# A nanobody at the surface of an ArsR family regulator

The starting design is a nanobody (VHH) modelled against an ArsR family transcriptional regulator. All structures and binding effects described here come from computation, not measurement.

Target sequence: MHEDVEEKIVCLLEEILKWIRFQGWRNVKDVLIDVLTDDLSKLIYHYSDGRSSREIAQKVSVSHVTVLRYWRKWAKVGIVEPIRVGGGTRYRKMFELEDFGIEVPEMEKEAEA

Starting nanobody: QVQLQESGGGLVQAGGSLRLSCAASGSISNIYFMGWYRQAPGKQRELVAAINSGGNALYANSVKGRFTISRDNAANTVYLQMNSLKPEDTAVYYCNVRTYDSDGRTVHYWGQGTQVTVSS

This is the structural model for those sequences.
Amino acid sequence: MHEDVEEKIVCLLEEILKWIRFQGWRNVKDVLIDVLTDDLSKLIYHYSDGRSSREIAQKVSVSHVTVLRYWRKWAKVGIVEPIRVGGGTRYRKMFELEDFGIEVPEMEKEAEA
Amino acid sequence: QVQLQESGGGLVQAGGSLRLSCAASGSISNIYFMGWYRQAPGKQRELVAAINSGGNALYANSVKGRFTISRDNAANTVYLQMNSLKPEDTAVYYCNVRTYDSDGRTVHYWGQGTQVTVSS
């Protein structure tokens, strides 16, 4: 009982601190632009919505190790959060790029010839 | 599955006030984000204000000090109080609600939009 309340309080405080740390729209946008420097990073970030690294890798045609590398970098910066799924750990984006006026790149499709 | 009912839009003179409401129903126990977007003709949709499950609010700079977002957790309803309205606030306003499904995936729900028109 005491531990459950403490865990909930810690989770809420972490969420609040993440929002306070960025201090509004401009700070979040600046961090996202500084870290997501190319179309690939933006696409991987966009699809990091609870999907596994392998699902994302397949969707954007990269190795799942590449996705894990981006996740590790982004966790240090504080723009993704860990989640537990089926005993494994995934990372989920904390921000929607569209919220900050950052355009999500189009993936090229073979059918557009 | 979340259903959204928006209300409160309309026509108002510059300097006036409106209050938008968005009531969420259905599978609502896992809502972590409620917010308002707006889109004016010829412009990109932009986030106006958001409130998290802990009650912390975030505002676009263009509305800070004039708009207030609030949440009634018992009614699962989010409100946007819009004061000192300007013609540039004219847009369709959309409610956005975000949940996590059983696999931890982010799911977005959108309202149909409500028109806000501010005449000079």
């Amino acid at each position: 009982m005491h531990e459950d309340v403490e865990e909930k309080i810690v989770c809420l405080l972490e969420e609040i601190l993440k929002w306070i740390r960025f201090q509004g729209w401009r700070n979040v946008k600046d961090v996202l632009i500084d870290v997501l420097t190319d179309d690939l990073s933006k696409l991987i970030y966009h699809y990091s919505d609870g999907r596994s690294s392998r699902e994302i890798a397949q969707k954007v045609s990269v190795s799942h190790v590449t996705v894990l590398r981006y996740w590790r970098k982004w966790a240090k910066v504080g723009i993704v959060e860990p989640i537990r799924v089926g005993g494994g750990t995934r990372y989920r984006k904390m921000f929607e790029l569209e919220d900050f006026g950052i355009e999500v790149p189009e993936m090229e499709k073979e059918a557009e010839a | 599955q979340v259903q959204l009912q928006e209300s409160g839009g309309g026509l108002v003179q510059a300097g006036g006030s409106l209050r938008l409401s968005c009531a969420a129903s259905g599978s609502i126990s896992n809502i972590y984000f409620m917010g308002w977007y707006r889109q004016a003709p010829g412009k990109q949709r932009e986030l106006v204000a958001a409130i998290n499950s802990g009650g912390n609010a975030l505002y676009a700079n263009s509305v800070k000090g004039r708009f207030t977002i609030s949440r009634d957790n018992a009614a699962n309803t989010v409100y946007l109080q819009m004061n000192s309205l300007k013609p540039e606030d004219t847009a369709v306003y959309y409610c956005n609600v975000r949940t996590y499904d059983s696999d931890g995936r982010t799911v977005h729900y959108w309202g149909q939009g409500t028109q806000v028109t501010v005449s000079s």

Numbering is sequential along each chain, without an antibody scheme.

The nanobody's CDR3 lies along target Asp49 to Arg51, Arg92 and Glu96. Its Tyr37, Arg45 and Arg98 engage the target's acidic Glu98 and Asp99, while Phe33, Leu47 and CDR2 cover the patch around target Trp19 and Trp25. Each candidate is built on, and compared with, the best design so far.

## CDR3 and the tryptophan patch

Our model suggests that Tyr100Hi​s + Gly104Trp + His108Gly greatly hinders recognition of the target. Originally, Tyr100 hydrogen-bonds to target Glu81 and Arg92, the Gly104 backbone to target Arg92, and His108 to target Glu96. The candidate has no reliable pose, so the loss cannot be traced to any one replacement.

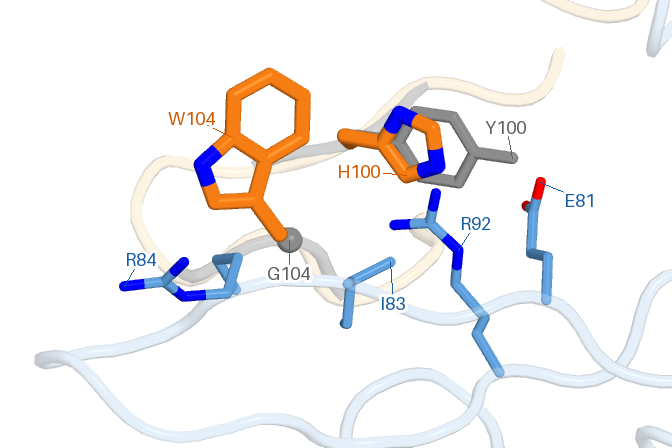
Gly104Trp and Tyr100His are laid onto the earlier pose near target Glu81 and Arg92, with old side chains gray, new ones orange and target residues blue. The close-ups each come from a single predicted structure, whose polar contacts are dashed; the description keeps to bonds found in a majority of the models.

With Ala50Glu + Gly104Asp + Arg105Tyr, predicted binding is much looser, and placement is uncertain. Ala50 only grazes target Trp19, but Arg105 forms a salt bridge with target Glu55. Removing that positive charge while adding acids may suit this largely acidic surface poorly.

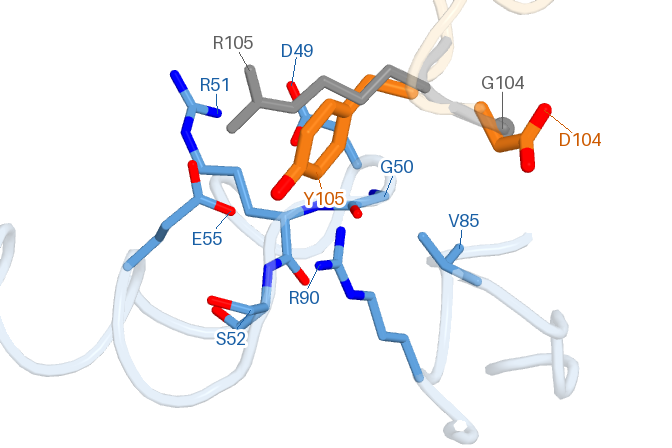
Arg105Tyr and Gly104Asp are overlaid on the earlier pose near target Arg51, Glu55 and Val85.

There is reason to expect that Leu58Phe + Tyr100Arg + Arg105Met makes binding far weaker. No convincing pose emerges. Leu58 had rested on target Trp19 and Trp25; methionine cannot keep the salt bridge at 105, and arginine at 100 may repel target Arg92.

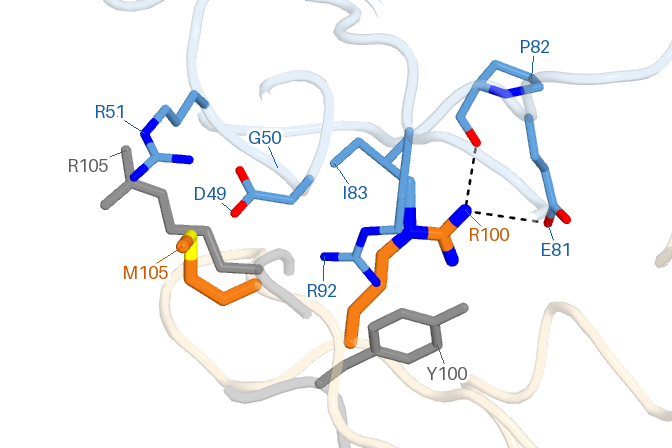
Arg105Met and Tyr100Arg are shown with target Arg51, Glu81 and Arg92.

Ala57Ile + Leu58Tyr is predicted to be highly detrimental, leaving the binding mode unresolved. Ala57 only brushes target Trp19. As with phenylalanine, a ring at 58 might crowd the target's tryptophans, though neither ring is tested alone.

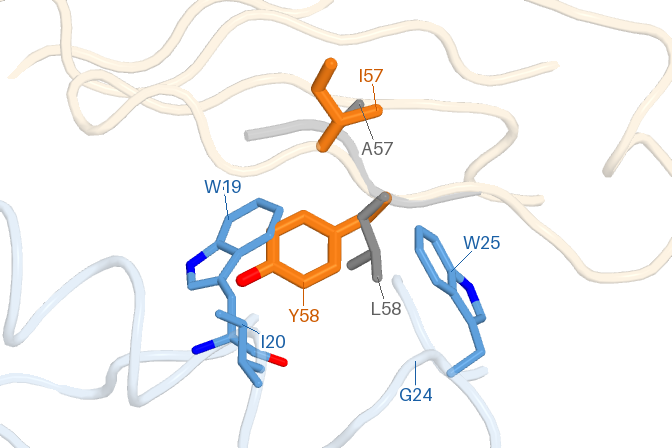
Leu58Tyr and Ala57Ile are placed on the earlier pose beside target Trp19 and Trp25.

Thr106Arg on its own is computed to be far worse. Thr106 makes a backbone-to-backbone hydrogen bond with target Asp49. Arginine could in principle keep that bond, and without a dependable pose the contacts leave the loss unexplained.

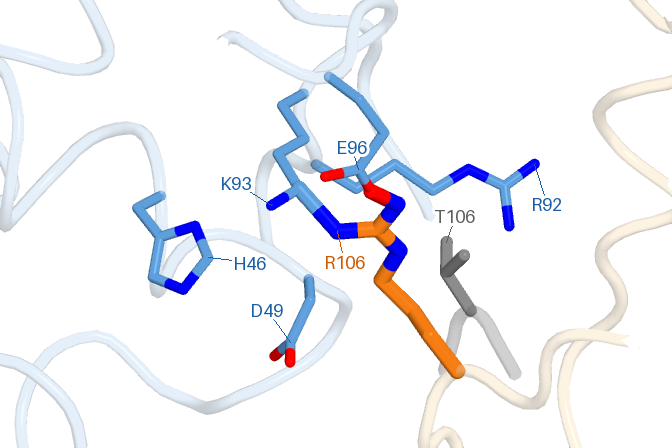
Thr106Arg is shown among target Asp49, Arg92, Lys93 and Glu96.

Leu58Ile + Arg98Tyr + Tyr100Leu likely binds much more loosely, with no settled pose in the model. Arg98 normally lies against target Glu96 and pairs with target Asp99. Tyrosine cannot supply that charge, nor can leucine supply the hydroxyl of Tyr100.

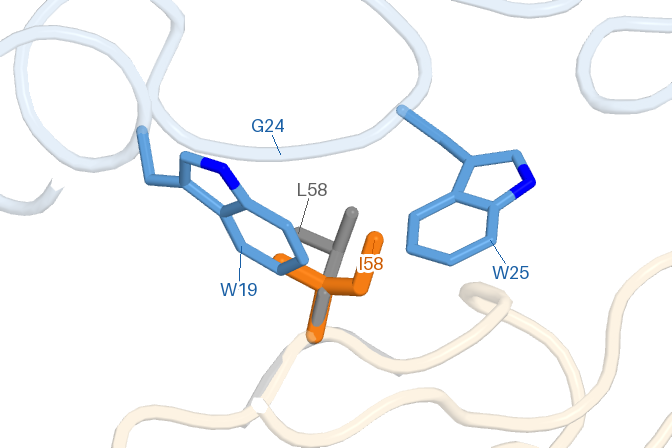
Leu58Ile is superimposed on the earlier pose near target Trp19 and Trp25.

The model suggests that Tyr100Trp + Arg105Glu severely impairs recognition. Its pose is unreliable, but glutamate would put a negative charge where Arg105 pairs with target Glu55, a plausible source of repulsion. The starting design remains the best so far.

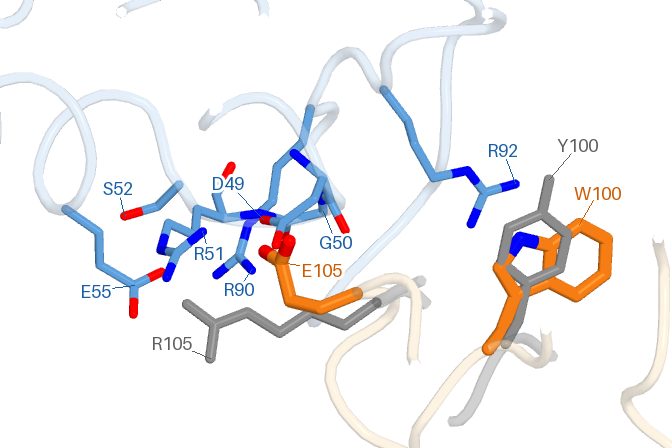
Arg105Glu and Tyr100Trp are laid onto the earlier pose near target Asp49, Glu55 and Arg92.

## CDR2 and its partners across the interface

With Leu58Val, the nanobody is predicted to bind more tightly, and the replacement is carried forward. Valine gives up leucine's steady contact with target Trp19 and Trp25, while the binder's Tyr37 gains a hydrogen bond to the backbone of target Asp99. A smaller side chain may let the framework settle more favorably.

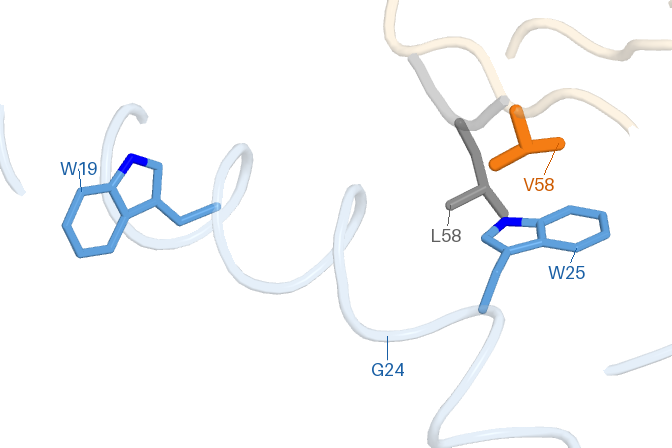
Leu58Val is shown beside target Trp19, Gly24 and Trp25.

Asn56Asp + Tyr100Trp is expected to weaken binding greatly and yields no trustworthy pose. By now Asn56 has no lasting target contact, whereas Tyr100 still lies against target Arg92. The larger tryptophan may fit poorly there, though the added acid could also contribute.

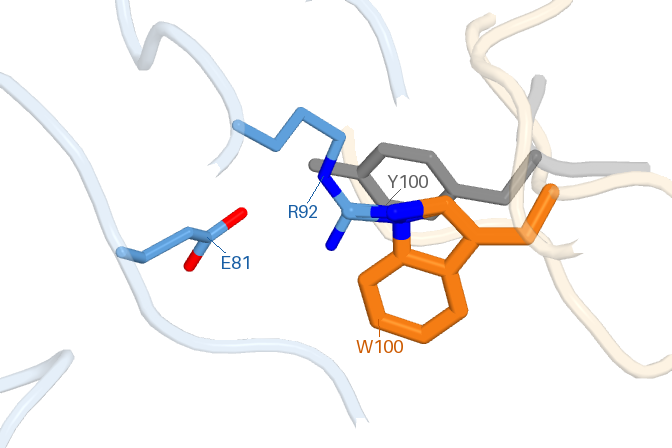
Tyr100Trp is shown with target Glu81 and Arg92.

Asn56Ser + Ala57Ile + Thr106Lys is predicted to be beneficial, and this candidate becomes the best design so far. Positions 56 and 57 make no steady contact before or after. Lys106 keeps the backbone bond to target Asp49 and the packing on target Arg92. It adds packing on target Lys93, a hydrogen bond to that residue's backbone, and a salt bridge with target Glu96.

The pose also shifts, and the binder's Asp103 gains contact with target Val85. Lysine's reach and charge offer a plausible explanation, but the replacements arrive together, so none can take sole credit.

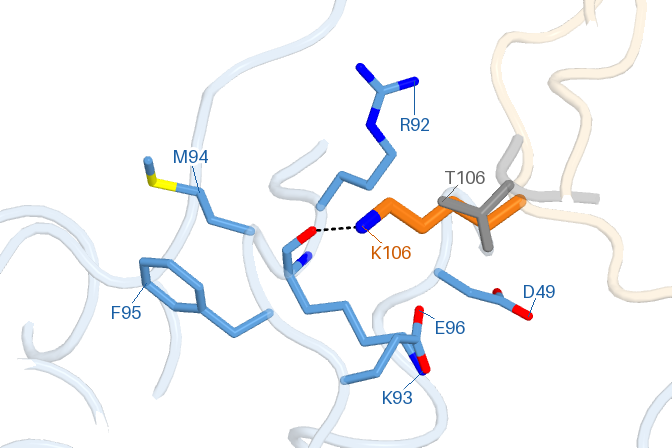
Thr106Lys is shown with target Asp49, Arg92, Lys93 and Glu96.

## The CDR3 loop and nearby positions

Lys106Arg + Tyr109Glu comes out far worse in the prediction, with no clear placement. Tyr109 only skims target Ala113, while Lys106 is closely engaged. Together with Thr106Arg, this suggests that positive charge alone is insufficient at 106: arginine's broad tip may not fit where lysine's does.

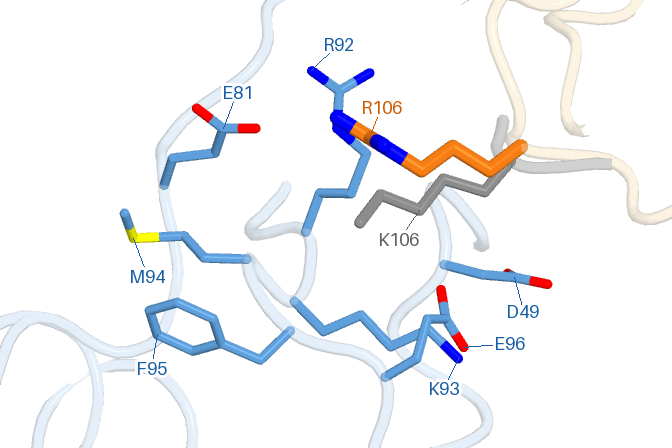
Lys106Arg is overlaid on the earlier pose near target Asp49, Lys93 and Glu96.

Val58Ile + Arg105Tyr is likely to bind much more loosely. Val58 now touches target Trp25, a contact isoleucine loses. Tyr105 hydrogen-bonds to target Glu55 and Arg90, but forfeits the salt bridge that Arg105 makes in this pose with target Asp49. The pose moves, separating Asp103 from target Val85 and breaking the bridge from Lys106 to target Glu96. New hydrogen bonds apparently do not compensate.

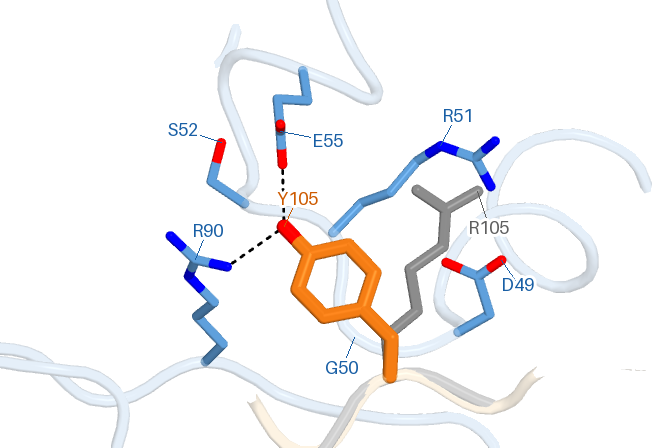
Arg105Tyr is shown near target Asp49, Glu55 and Arg90, with the old binder laid onto the new pose.

Our model suggests that Tyr100Asp + Asp103Tyr + Tyr109Met strongly hinders recognition. The candidate cannot be placed with confidence. It removes the ring lying on target Arg92 and enlarges the residue against target Val85, and either change could unsettle CDR3.

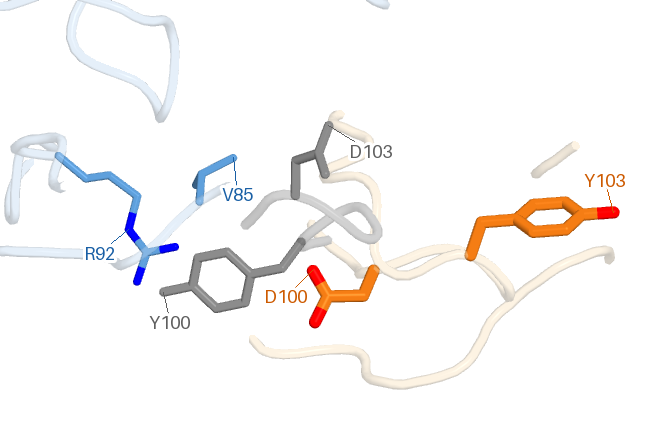
Tyr100Asp and Asp103Tyr are placed on the earlier pose beside target Val85 and Arg92.

## CDR1, CDR2 and the CDR3 turn

For Phe33Lys + Gly104Asn, predicted binding is far looser. Lys33 forms a salt bridge with target Asp99, which phenylalanine only grazed, and Asn104 keeps the backbone bond to target Arg92. However, Tyr37 loses its bond to the backbone of target Asp99, and both Arg98 and Lys106 lose interactions with target Glu96. The new bridge seems to come at the expense of established contacts.

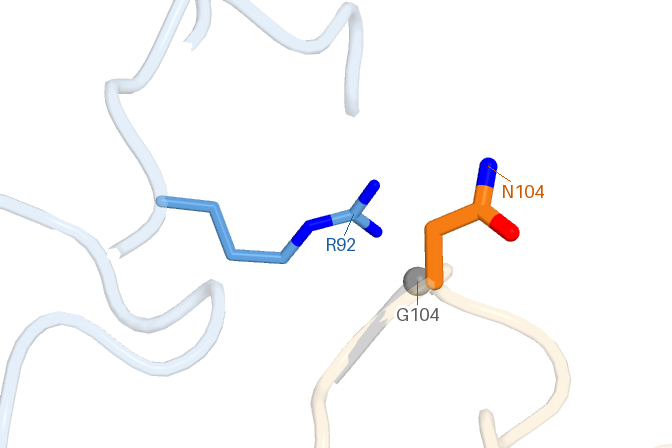
Gly104Asn is shown next to target Arg92.

There is reason to expect that Ile28Thr + Gly54Asp makes binding stronger, and both replacements are kept. Neither position has steady contact with the target before or after, so the contacts do not explain the gain.

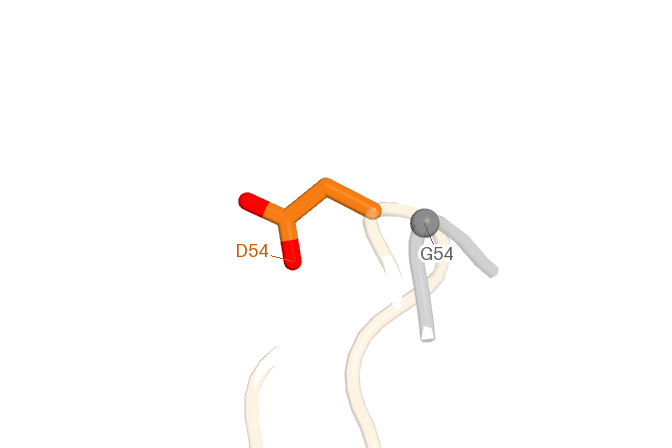
Gly54Asp is shown with no target residue close enough to draw.

Arg105Glu alone is predicted to be very damaging and leaves no credible pose. Arg105 rests on target Asp49, Gly50 and Arg51 and here pairs with target Glu55. Although target Arg51 carries a like charge, the result suggests that the neighboring acids matter more.

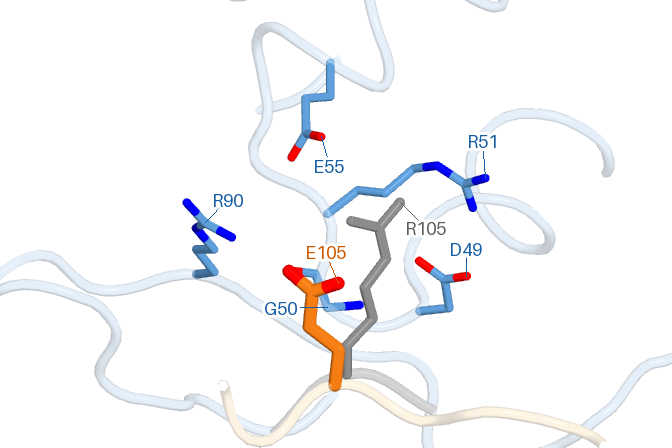
Arg105Glu is superimposed on the earlier pose among target Asp49, Arg51 and Glu55.

Phe33Lys + Gly104Thr is computed to be far worse. Lys33 again pairs with target Asp99, and position 104 retains its backbone bond to target Arg92. Tyr37 again loses its bond to the backbone of target Asp99, while Asp103 leaves target Val85 and Arg105 leaves target Asp49. Lysine may compete with Tyr37, or the turn may need glycine's flexibility; these candidates cannot separate the two.

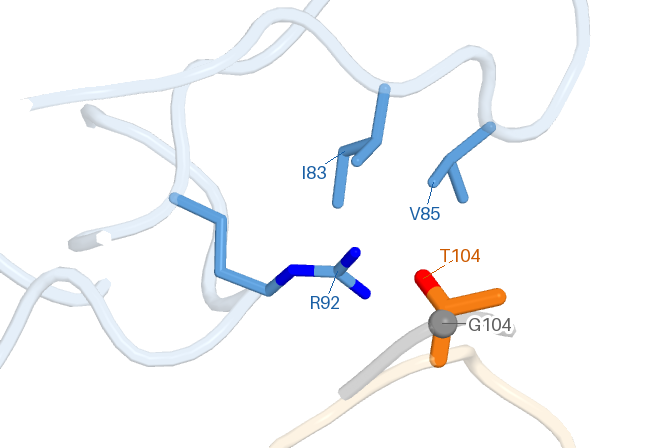
Gly104Thr is shown near target Ile83, Val85 and Arg92.

Tyr100Pro + Lys106Asn is expected to bind much more loosely, and its pose is indeterminate. Proline removes the ring against target Arg92 and constrains the backbone, while asparagine lacks the charge to pair with target Glu96.

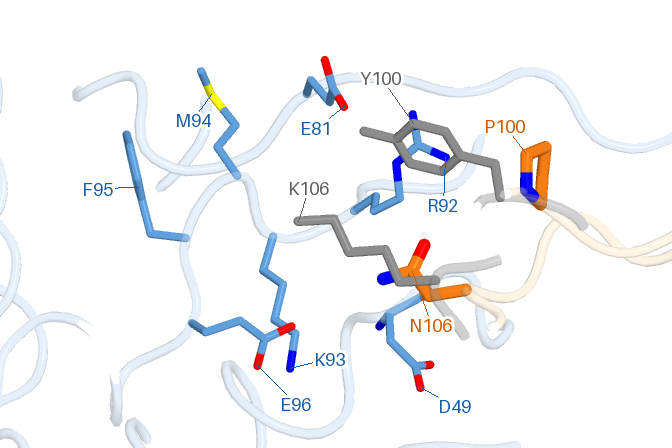
Lys106Asn and Tyr100Pro are shown with target Asp49, Arg92 and Glu96.

## What the target wants from a binder

The best design overall carries Ile28Thr + Gly54Asp + Asn56Ser + Ala57Ile + Leu58Val + Thr106Lys. It is predicted to bind far better than the start, with a confidently modelled interface.

Final nanobody: QVQLQESGGGLVQAGGSLRLSCAASGSTSNIYFMGWYRQAPGKQRELVAAINSDGSIVYANSVKGRFTISRDNAANTVYLQMNSLKPEDTAVYYCNVRTYDSDGRKVHYWGQGTQVTVSS

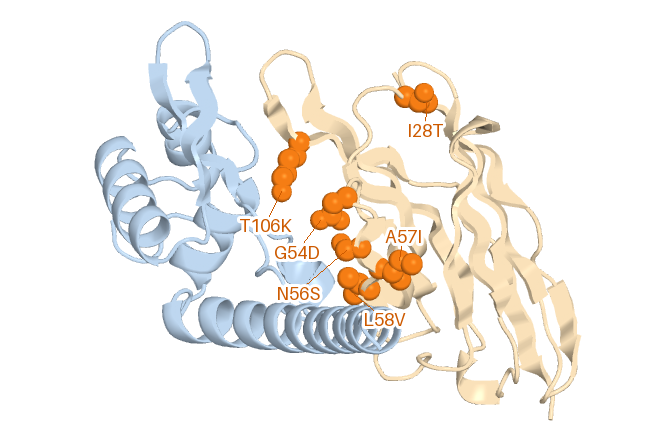
The final complex shows the target in pale blue, the binder in pale orange and side chains that differ from the start as orange spheres.

The predictions favor a binder that meets the target's acids with well-placed positive charges: Arg45 for target Glu98, Arg98 for target Asp99, Arg105 for target Glu55, and Lys106 for target Glu96. Tyr37 and His108 add hydrogen bonds to this acidic stretch, though the framework contacts are never varied.

They also favor preserving the shape of CDR3. Tyr100 supplies a ring against target Arg92, Asp103 rests on target Val85, and the backbones of Gly104 and Lys106 bond to target Arg92 and Asp49. At target Trp25, the preferred design has a compact valine at 58 alongside Leu47.

The clearest things to avoid, according to the model, are glutamate at 105 and arginine at 106, each unfavorable on its own. Replacing Tyr100 or Gly104, or placing lysine at 33 or a ring at 58, also fares badly, but only combinations test those changes.